# Reading a minibinder's interface with 5-formyltetrahydrofolate cyclo-ligase

Our target is 5-formyltetrahydrofolate cyclo-ligase from Eubacteriales, an enzyme of folate metabolism. The site we will look at is built mostly from helices, with a little loop and strand.

Here is the target sequence, which may be one domain of the protein: MNMNNCITDKKTQRNEIRSRLQQSSPTYCYSSDQLIFQSIITLPEYQNASMIFCYVSVKKEVDTRRLLKQAWADGKRTAVPRCIDKGIMEPYEITSFNDLIPGLYNIPEPAKHCPPVNLADIDFAIVPCLSCDRKRRRLGHGGGYYDRTLAKLTAPSAALCREQLLLDEVSCEEHDQSVSILITENTIYR

And here is our starting minibinder, 93 residues long: MSKALLDAAKEAFELASDLAKNPTPDNIAAFASYFNTFVLTNAGFKEEAMEALKEVFKKLGREEQLEVVKLSYKLLDPDAREFLKKLVSEVQS

Predicted starting complex, target first:
């Protein structure tokens, strides 16, 4: 297997997607995020979940802060990631945005008082991506954080990706993981 | 008031200033999206969030403040609409 070709292809794909994201209009990002949010809350996976693992969106990522607030309003519990080592993250429960503190590069993370959550107790996971393809292979930022978590997760997972940022085919590495569901503003891919 | 809250308030101000100076659909959406998130994120400590925003929104002119409310209204969530109107009212009083 030629791992250098895969890494080079992923690096090229990340650069292309970052360019598209930089050029994406705020109007498109706003409207697509609203549609994605509405689609998430209609999913049986969301509706039946008691414990949702979800990223806290930053910058131009698909917004998840509205989703987290809606989950609490719906009586659900939520866990968010804390990075505990390079390439390693674990879920910790938050009950409000007051449980978040600024992390590295102003990325919010759960405060020390927040209890850890076992991966086995997660009912539905929502994971970030830079891009995804229609076979639900996700392109991450390159740290491997979510690939390791997805490999251990038994619950269904969803990636949120705006249609303009989809790739026809994500370059694969041996340890890459697909998600159970891909949600765009136009379509839910299973 | 925390540094993270003050930084978030400054970002809201910068987007409002850009909107007031150049009221394009993209600038309207950028401000409204950010403000919707700001209000949701700070729902549990609205008084501190209001004080942080007042400190920075004072720098916007009175006409600019009203224009921001007018132009963003349609894209703001109901809670964010009320929060922005209260902010402008308190800054101008």
């Amino acid at each position: 297997m030629n791992m250098n070709n895969c890494i080079t292809d992923k690096k090229t794909q990340r650069n292309e997607i970052r360019s598209r994201l930089q050029q994406s209009s705020p109007t498109y990002c706003y409207s697509s995020d609203q549609l994605i949010f509405q689609s998430i809350i209609t999913l049986p996976e969301y509706q039946n979940a008691s414990m949702i693992f979800c990223y806290v969106s930053v910058k131009k990522e698909v917004d998840t802060r509205r989703l987290l607030k809606q989950a609490w309003a719906d009586g659900k519990r939520t866990a968010v990631p804390r990075c505990i080592d390079k390439g390693i993250m674990e879920p910790y429960e938050i009950t409000s945005f007051n449980d978040l503190i600024p992390g590295l590069y102003n990325i919010p993370e759960p405060a020390k008082h927040c209890p850890p959550v076992n991966l086995a107790d997660i009912d539905f996971a929502i994971v970030p991506c830079l891009s995804c393809d229609r076979k639900r292979r996700r392109l991450g930022h390159g740290g491997g954080y979510y690939d390791r978590t997805l490999a251990k997760l038994t619950a269904p997972s969803a990636a949120l990706c705006r249609e303009q940022l989809l790739l026809d085919e994500v370059s694969c590495e041996e340890h890459d993981q697909s998600v159970s569901i891909l949600i765009t503003e136009n379509t839910i891919y299973r | 008031m925390s540094k993270a809250l003050l930084d978030a308030a400054k970002e809201a101000f910068e987007l409002a200033s850009d909107l007031a100076k150049n009221p394009t659909p993209d600038n309207i959406a950028a401000f409204a999206s950010y403000f919707n998130t700001f209000v949701l994120t700070n729902a549990g400590f609205k008084e501190e969030a209001m004080e942080a925003l007042k400190e920075v929104f004072k720098k916007l002119g009175r006409e600019e403040q009203l224009e921001v409310v007018k132009l963003s209204y349609k894209l703001l969530d109901p809670d964010a609409r009320e929060f922005l109107k209260k902010l402008v009212s308190e800054v101008q009083s």

Every structure here is computed, and every verdict on binding is a prediction from the modeled interface, with nothing measured.

Think of the site as two patches. One holds the target's P26, T27 and Y30, and the binder meets it with P25, D26, A29 and A30 on helix 2 and L75 on helix 4. The other is basic, with the target's R65, R66 and K69 flanked by D63, F97 and N98. There the binder offers L40 from helix 2, and F45 and D77 from loops.

Each mutant is made from the best design so far, which I call the template, and is judged against it.

## Helix 2 and the surface beneath it

We begin with P25Y, and predicted affinity is severely compromised. In the template, the backbone of P25 hydrogen-bonds to the target's T27. With tyrosine there, the binder cannot be placed reliably, so we have no new contacts to inspect. Proline may shape this end of the helix in a way that a bulky aromatic residue cannot.

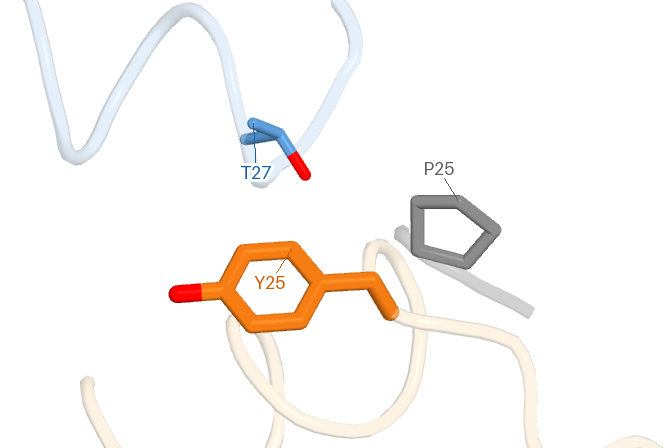
P25Y beside target T27, with the old side chain in gray, the new one in orange and the target in blue. Each close-up shows one of several predicted models, with close polar atoms joined by dashes; the text counts only contacts that most of the models share.

Next come D26Q and S33K together, and their predicted effect on binding is strongly detrimental. D26 rests against the target's P26 and hydrogen-bonds to both backbone and side chain of its T27, while S33 only grazes the target's Y30. The mutant has no dependable placement. Losing a short hydrogen-bond acceptor could matter, as could adding a long lysine, and we cannot separate the two.

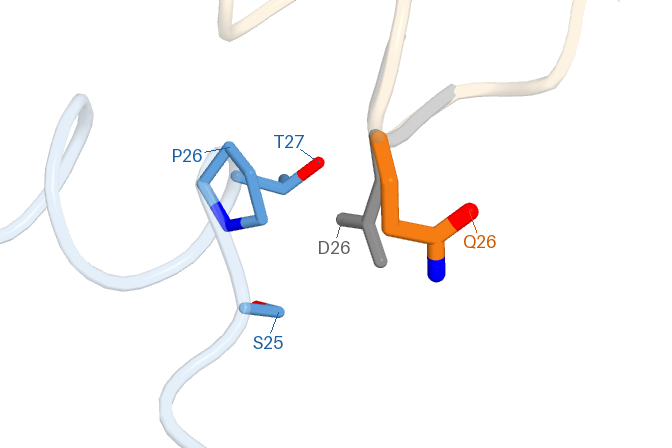
D26Q near target S25, P26 and T27, with the mutant laid onto the template's pose.

In the T37R mutant, modeled recognition of the target is far better. Threonine hardly reaches the target's D63 and R65. Arginine lies against that R65 and hydrogen-bonds to the backbone of the target's K59, and the binder's G44 gains a backbone hydrogen bond to the target's N98. Reach seems to outweigh the cost of bringing positive charges together. This becomes our template.

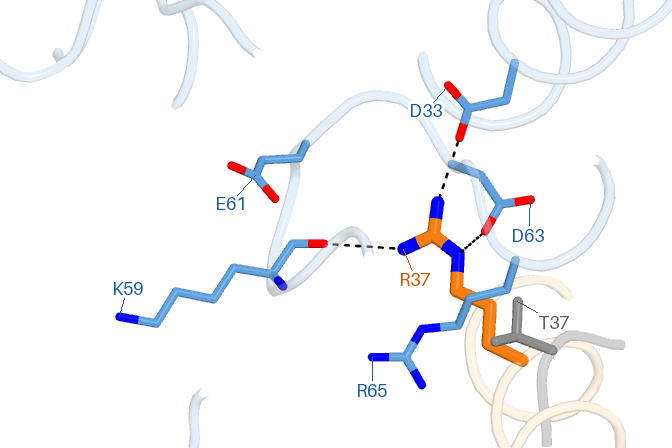
T37R among target D33, K59, E61, D63 and R65.

## The basic patch and the binder's loops

Make F45Y and D77H, and the binder is expected to engage the target much less readily. F45 only brushes the target's N98, but D77 forms a salt bridge with the target's R66. No trustworthy arrangement emerges for the mutant. Removing the negative charge is the natural suspect, although neither mutation is tested alone.

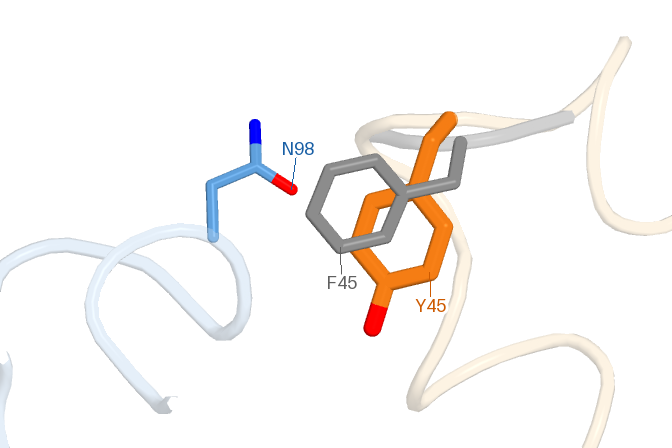
F45Y beside target N98, with the mutant laid onto the template's pose.

With T41D, predicted affinity falls sharply. The threonine hydrogen-bonds to the target's R65, and the aspartate lies against that same arginine and forms a salt bridge with it. On paper that looks attractive, so the contacts do not explain the result.

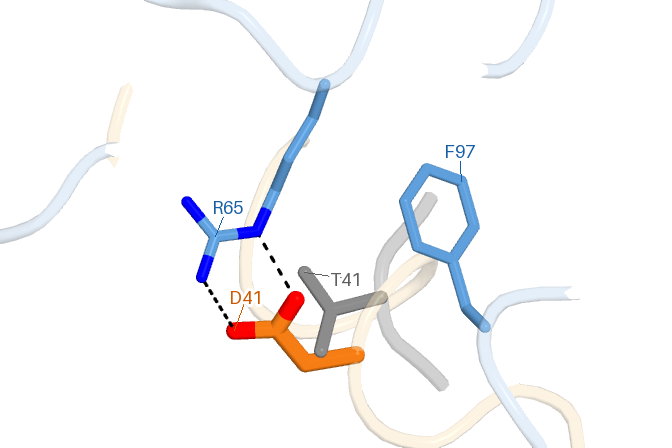
T41D with target R65 and F97.

Now take A43E with F45K, whose computed effect on binding is favorable. A43 has no lasting contact with the target, whereas glutamate reaches out from the loop to form a salt bridge with the target's K69. Position 45 just skims the target's N98, before and after. The bridge is a tempting explanation, but the gain belongs to the pair, and we carry both mutations forward.

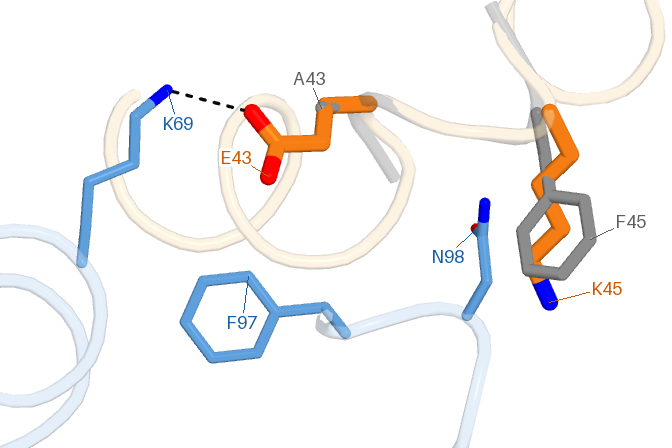
A43E and F45K with target K69, F97 and N98.

## Along the binding face of helix 2

In the D26Y mutant, predicted recognition is far poorer. The template's aspartate nestles against the target's S25 and P26 and hydrogen-bonds to its T27. Aspartate is well suited to capping the exposed backbone at the start of a helix, which may be its job here. Tyrosine is a poor mimic of that geometry, and the modeled complex becomes uncertain.

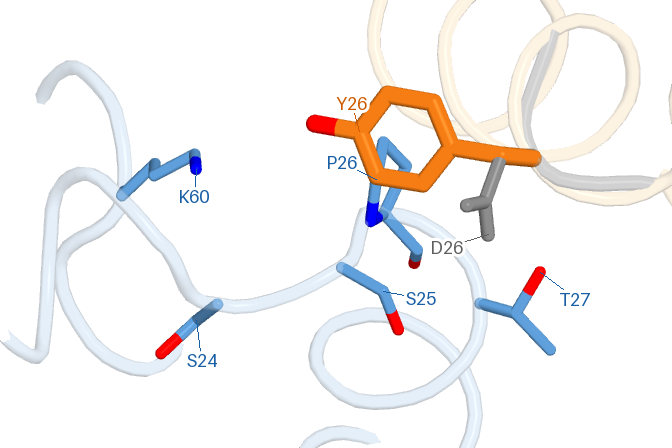
D26Y laid onto the template's pose, near target S24, S25, P26, T27 and K60.

Introduce A30L and R37L, and we expect the binder to bind far less readily. A30 sits against the target's P26. R37 hydrogen-bonds to the backbone of the target's K59 and leans on its R65, despite their like charges. The mutant finds no reliable position. Leucine might crowd position 30, or lack the polar reach useful at 37, or both.

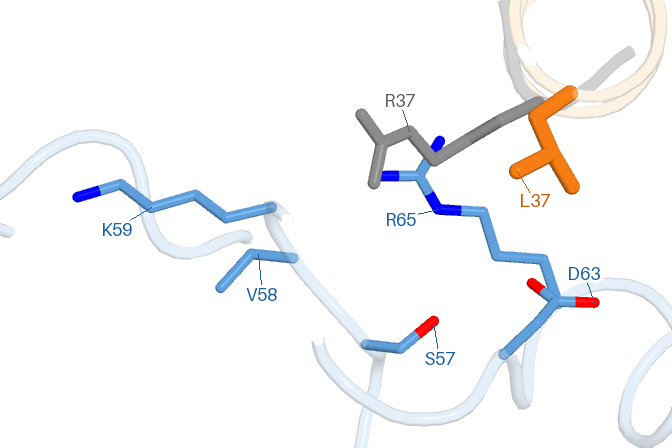
R37L with target S57, V58, K59, D63 and R65.

For L40I, predicted affinity improves. In this template, leucine contacts the target's R65, K69 and F97. Isoleucine keeps those neighbors and adds the target's R66. Remember that arginine and lysine have long hydrocarbon stems, so a basic patch can cradle a nonpolar side chain, and the beta-branched shape apparently fits this one better. The binder's R37 loses its hydrogen bond to the target's K59, which suggests that bond is dispensable. I40 joins the template.

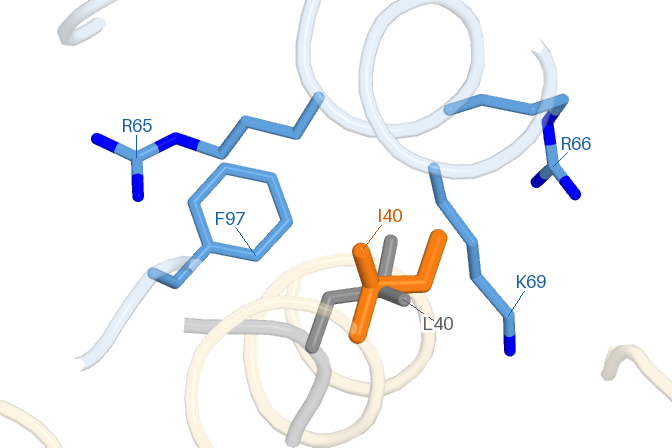
L40I among target R65, R66, K69 and F97.

Here is T41D again, now on the I40 template, and its modeled effect on binding is detrimental. Once more, a hydrogen bond to the target's R65 becomes a salt bridge. This time the binder's R37 loses contact with the target's D63 and sits near the like charge of R65, while I40 loses the target's R66. Those changes may contribute, but aspartate also fared badly without them, so threonine itself probably suits this spot better.

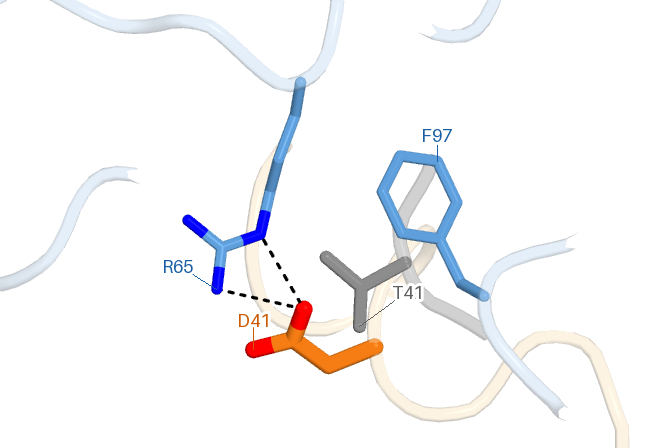
T41D on the I40 template, with target R65 and F97.

## Around the target's P26, Y30 and K69

In the mutant combining A29V and N36Q, computed recognition is much poorer. A29 lies against the target's P26 and T27, and valine extends to its Y30 as well. N36 faintly contacts the target's Y30 and R66, and glutamine keeps only the light touch on Y30.

Elsewhere, the binder's S33 and E43 settle against the target's Y30 and K69, respectively. But the binder's P25 loses its backbone hydrogen bond to target T27, its R37 leaves target D63, and its L75 no longer rests on target Y30. The interface appears to rearrange around the larger side chains.

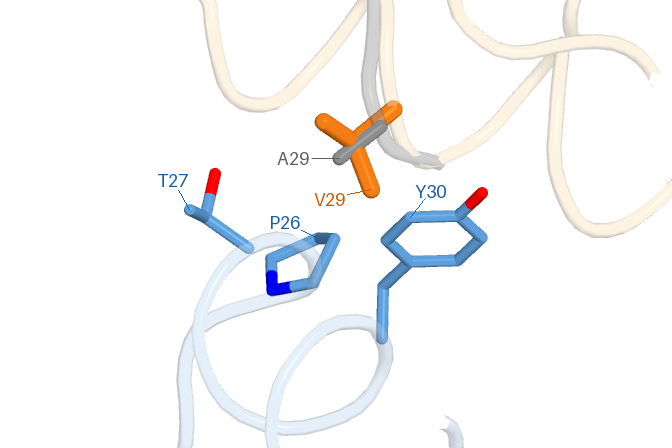
A29V from the double mutant, with target P26, T27 and Y30.

Make E43D, and the binder is predicted to bind about as before. The shorter aspartate loses the salt bridge to the target's K69 and holds no steady contact in its place. That should make us cautious about crediting this bridge for the earlier gain from A43E and F45K. The template keeps its glutamate.

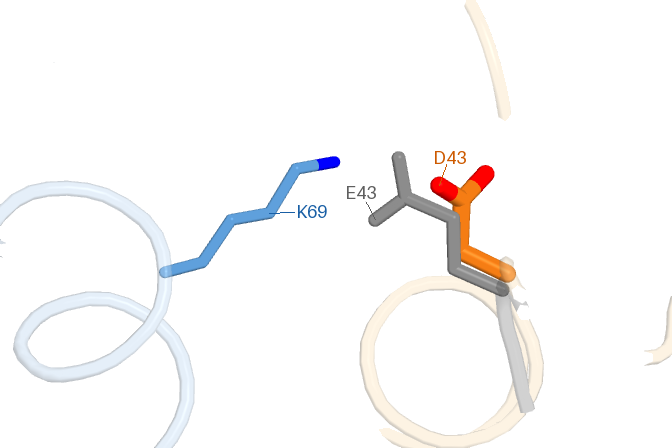
E43D beside target K69.

For A29V alone, predicted affinity is badly compromised. Again valine adds the target's Y30 to alanine's contacts, and the binder's S33 comes against that ring. Again the binder's P25 loses its hydrogen bond to target T27, and its L75 now loses both its packing and its backbone hydrogen bond with target Y30. So valine does the damage without N36Q, probably by acting as a wedge that displaces its neighbors.

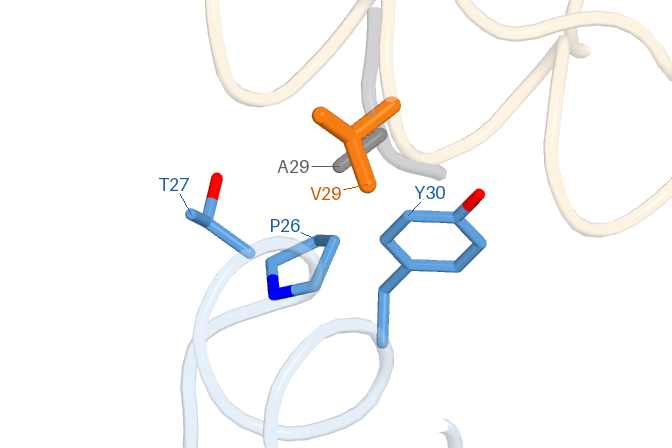
A29V as a single mutation, with target P26, T27 and Y30.

What about A29I? Its expected effect on binding is strongly detrimental. Where alanine fits against the target's P26 and T27, isoleucine leaves us without a credible model of the complex. That agrees with the idea that there is room for little more than a methyl group.

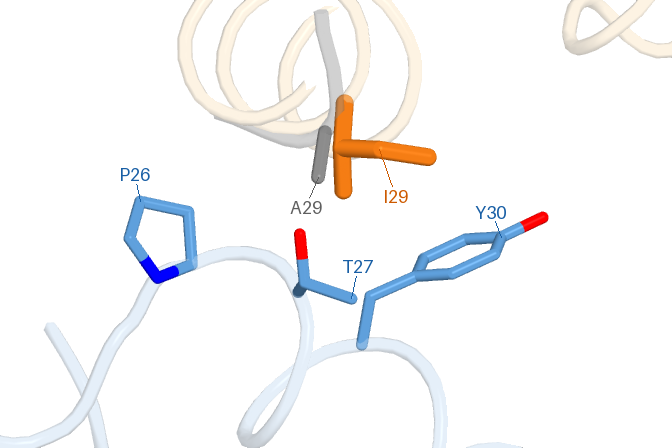
A29I near target P26, T27 and Y30.

With A29Y and I40W together, predicted recognition is far poorer. In the template, A29 meets the target's P26 and T27, and I40 sits among its R65, R66, K69 and F97. The mutant cannot be positioned with any certainty. Crowding at 29 would fit what we have seen, so we cannot judge tryptophan at 40 by itself.

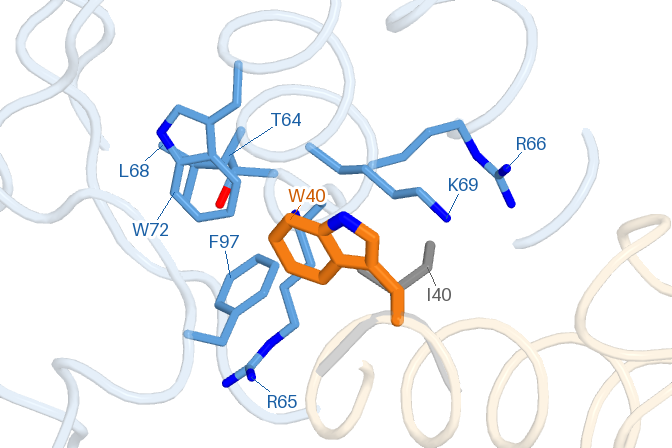
I40W laid onto the template's pose, among target residues including R65, R66, K69, W72 and F97.

Put in D26I, and the modeled binder engages the target less readily. Isoleucine's side chain cannot make aspartate's hydrogen bonds, and it only grazes the target's T27 and S31. The binder shifts: its P25 loses the hydrogen bond to target T27, and its A29 leaves target P26 and T27. Its E11 and L15 now lie against the target's Y30, with E11 also hydrogen-bonding there. Those new contacts apparently do not repay the loss, and D26 stays.

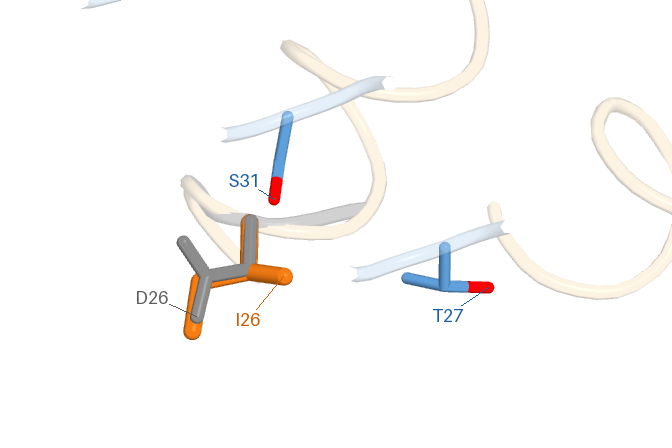
D26I with target T27 and S31, the template laid onto the mutant's pose.

## The interface as a whole

The best design in this series carries T37R, L40I, A43E and F45K. It is predicted to bind far better than the start, and its interface is modeled with confidence.

Here is its sequence: MSKALLDAAKEAFELASDLAKNPTPDNIAAFASYFNRFVITNEGKKEEAMEALKEVFKKLGREEQLEVVKLSYKLLDPDAREFLKKLVSEVQS

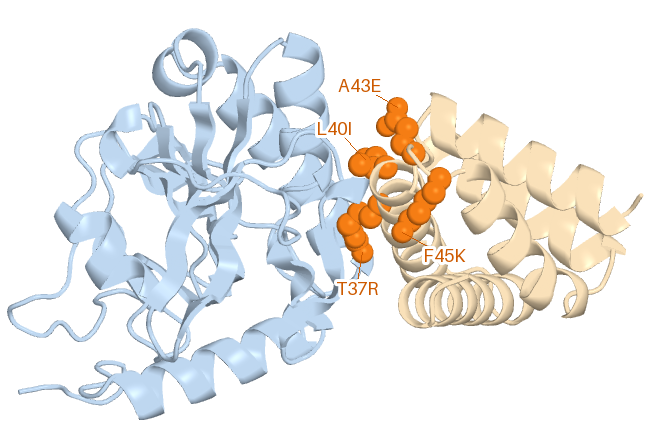
The whole final complex, with the target in pale blue, the binder in pale orange and the side chains that differ from the start as orange spheres.

So what does this target want? Against its P26, T27 and Y30, the predictions favor a close fit from compact binder residues: proline at 25, a hydrogen-bonding aspartate at 26, and alanine at 29. Alanine also stays at 30, though it is changed only in a pair, and the binder's L75 holds the target's Y30.

At the basic patch, they favor a long arginine at binder position 37, a branched, nonpolar isoleucine at 40, and a neutral, hydrogen-bonding threonine at 41. Acidic residues complete the surface, with the binder's D77 pairing with target R66, and its E43 and D79 with target K69. Position 43 accepts either acid, and lysine at 45 is supported only alongside A43E.

The predictions argue against enlarging position 29, putting tyrosine at 25, or giving up the aspartate at 26, and more tentatively against removing the charge at 77. They also argue against aspartate at 41, however inviting its salt bridge looks.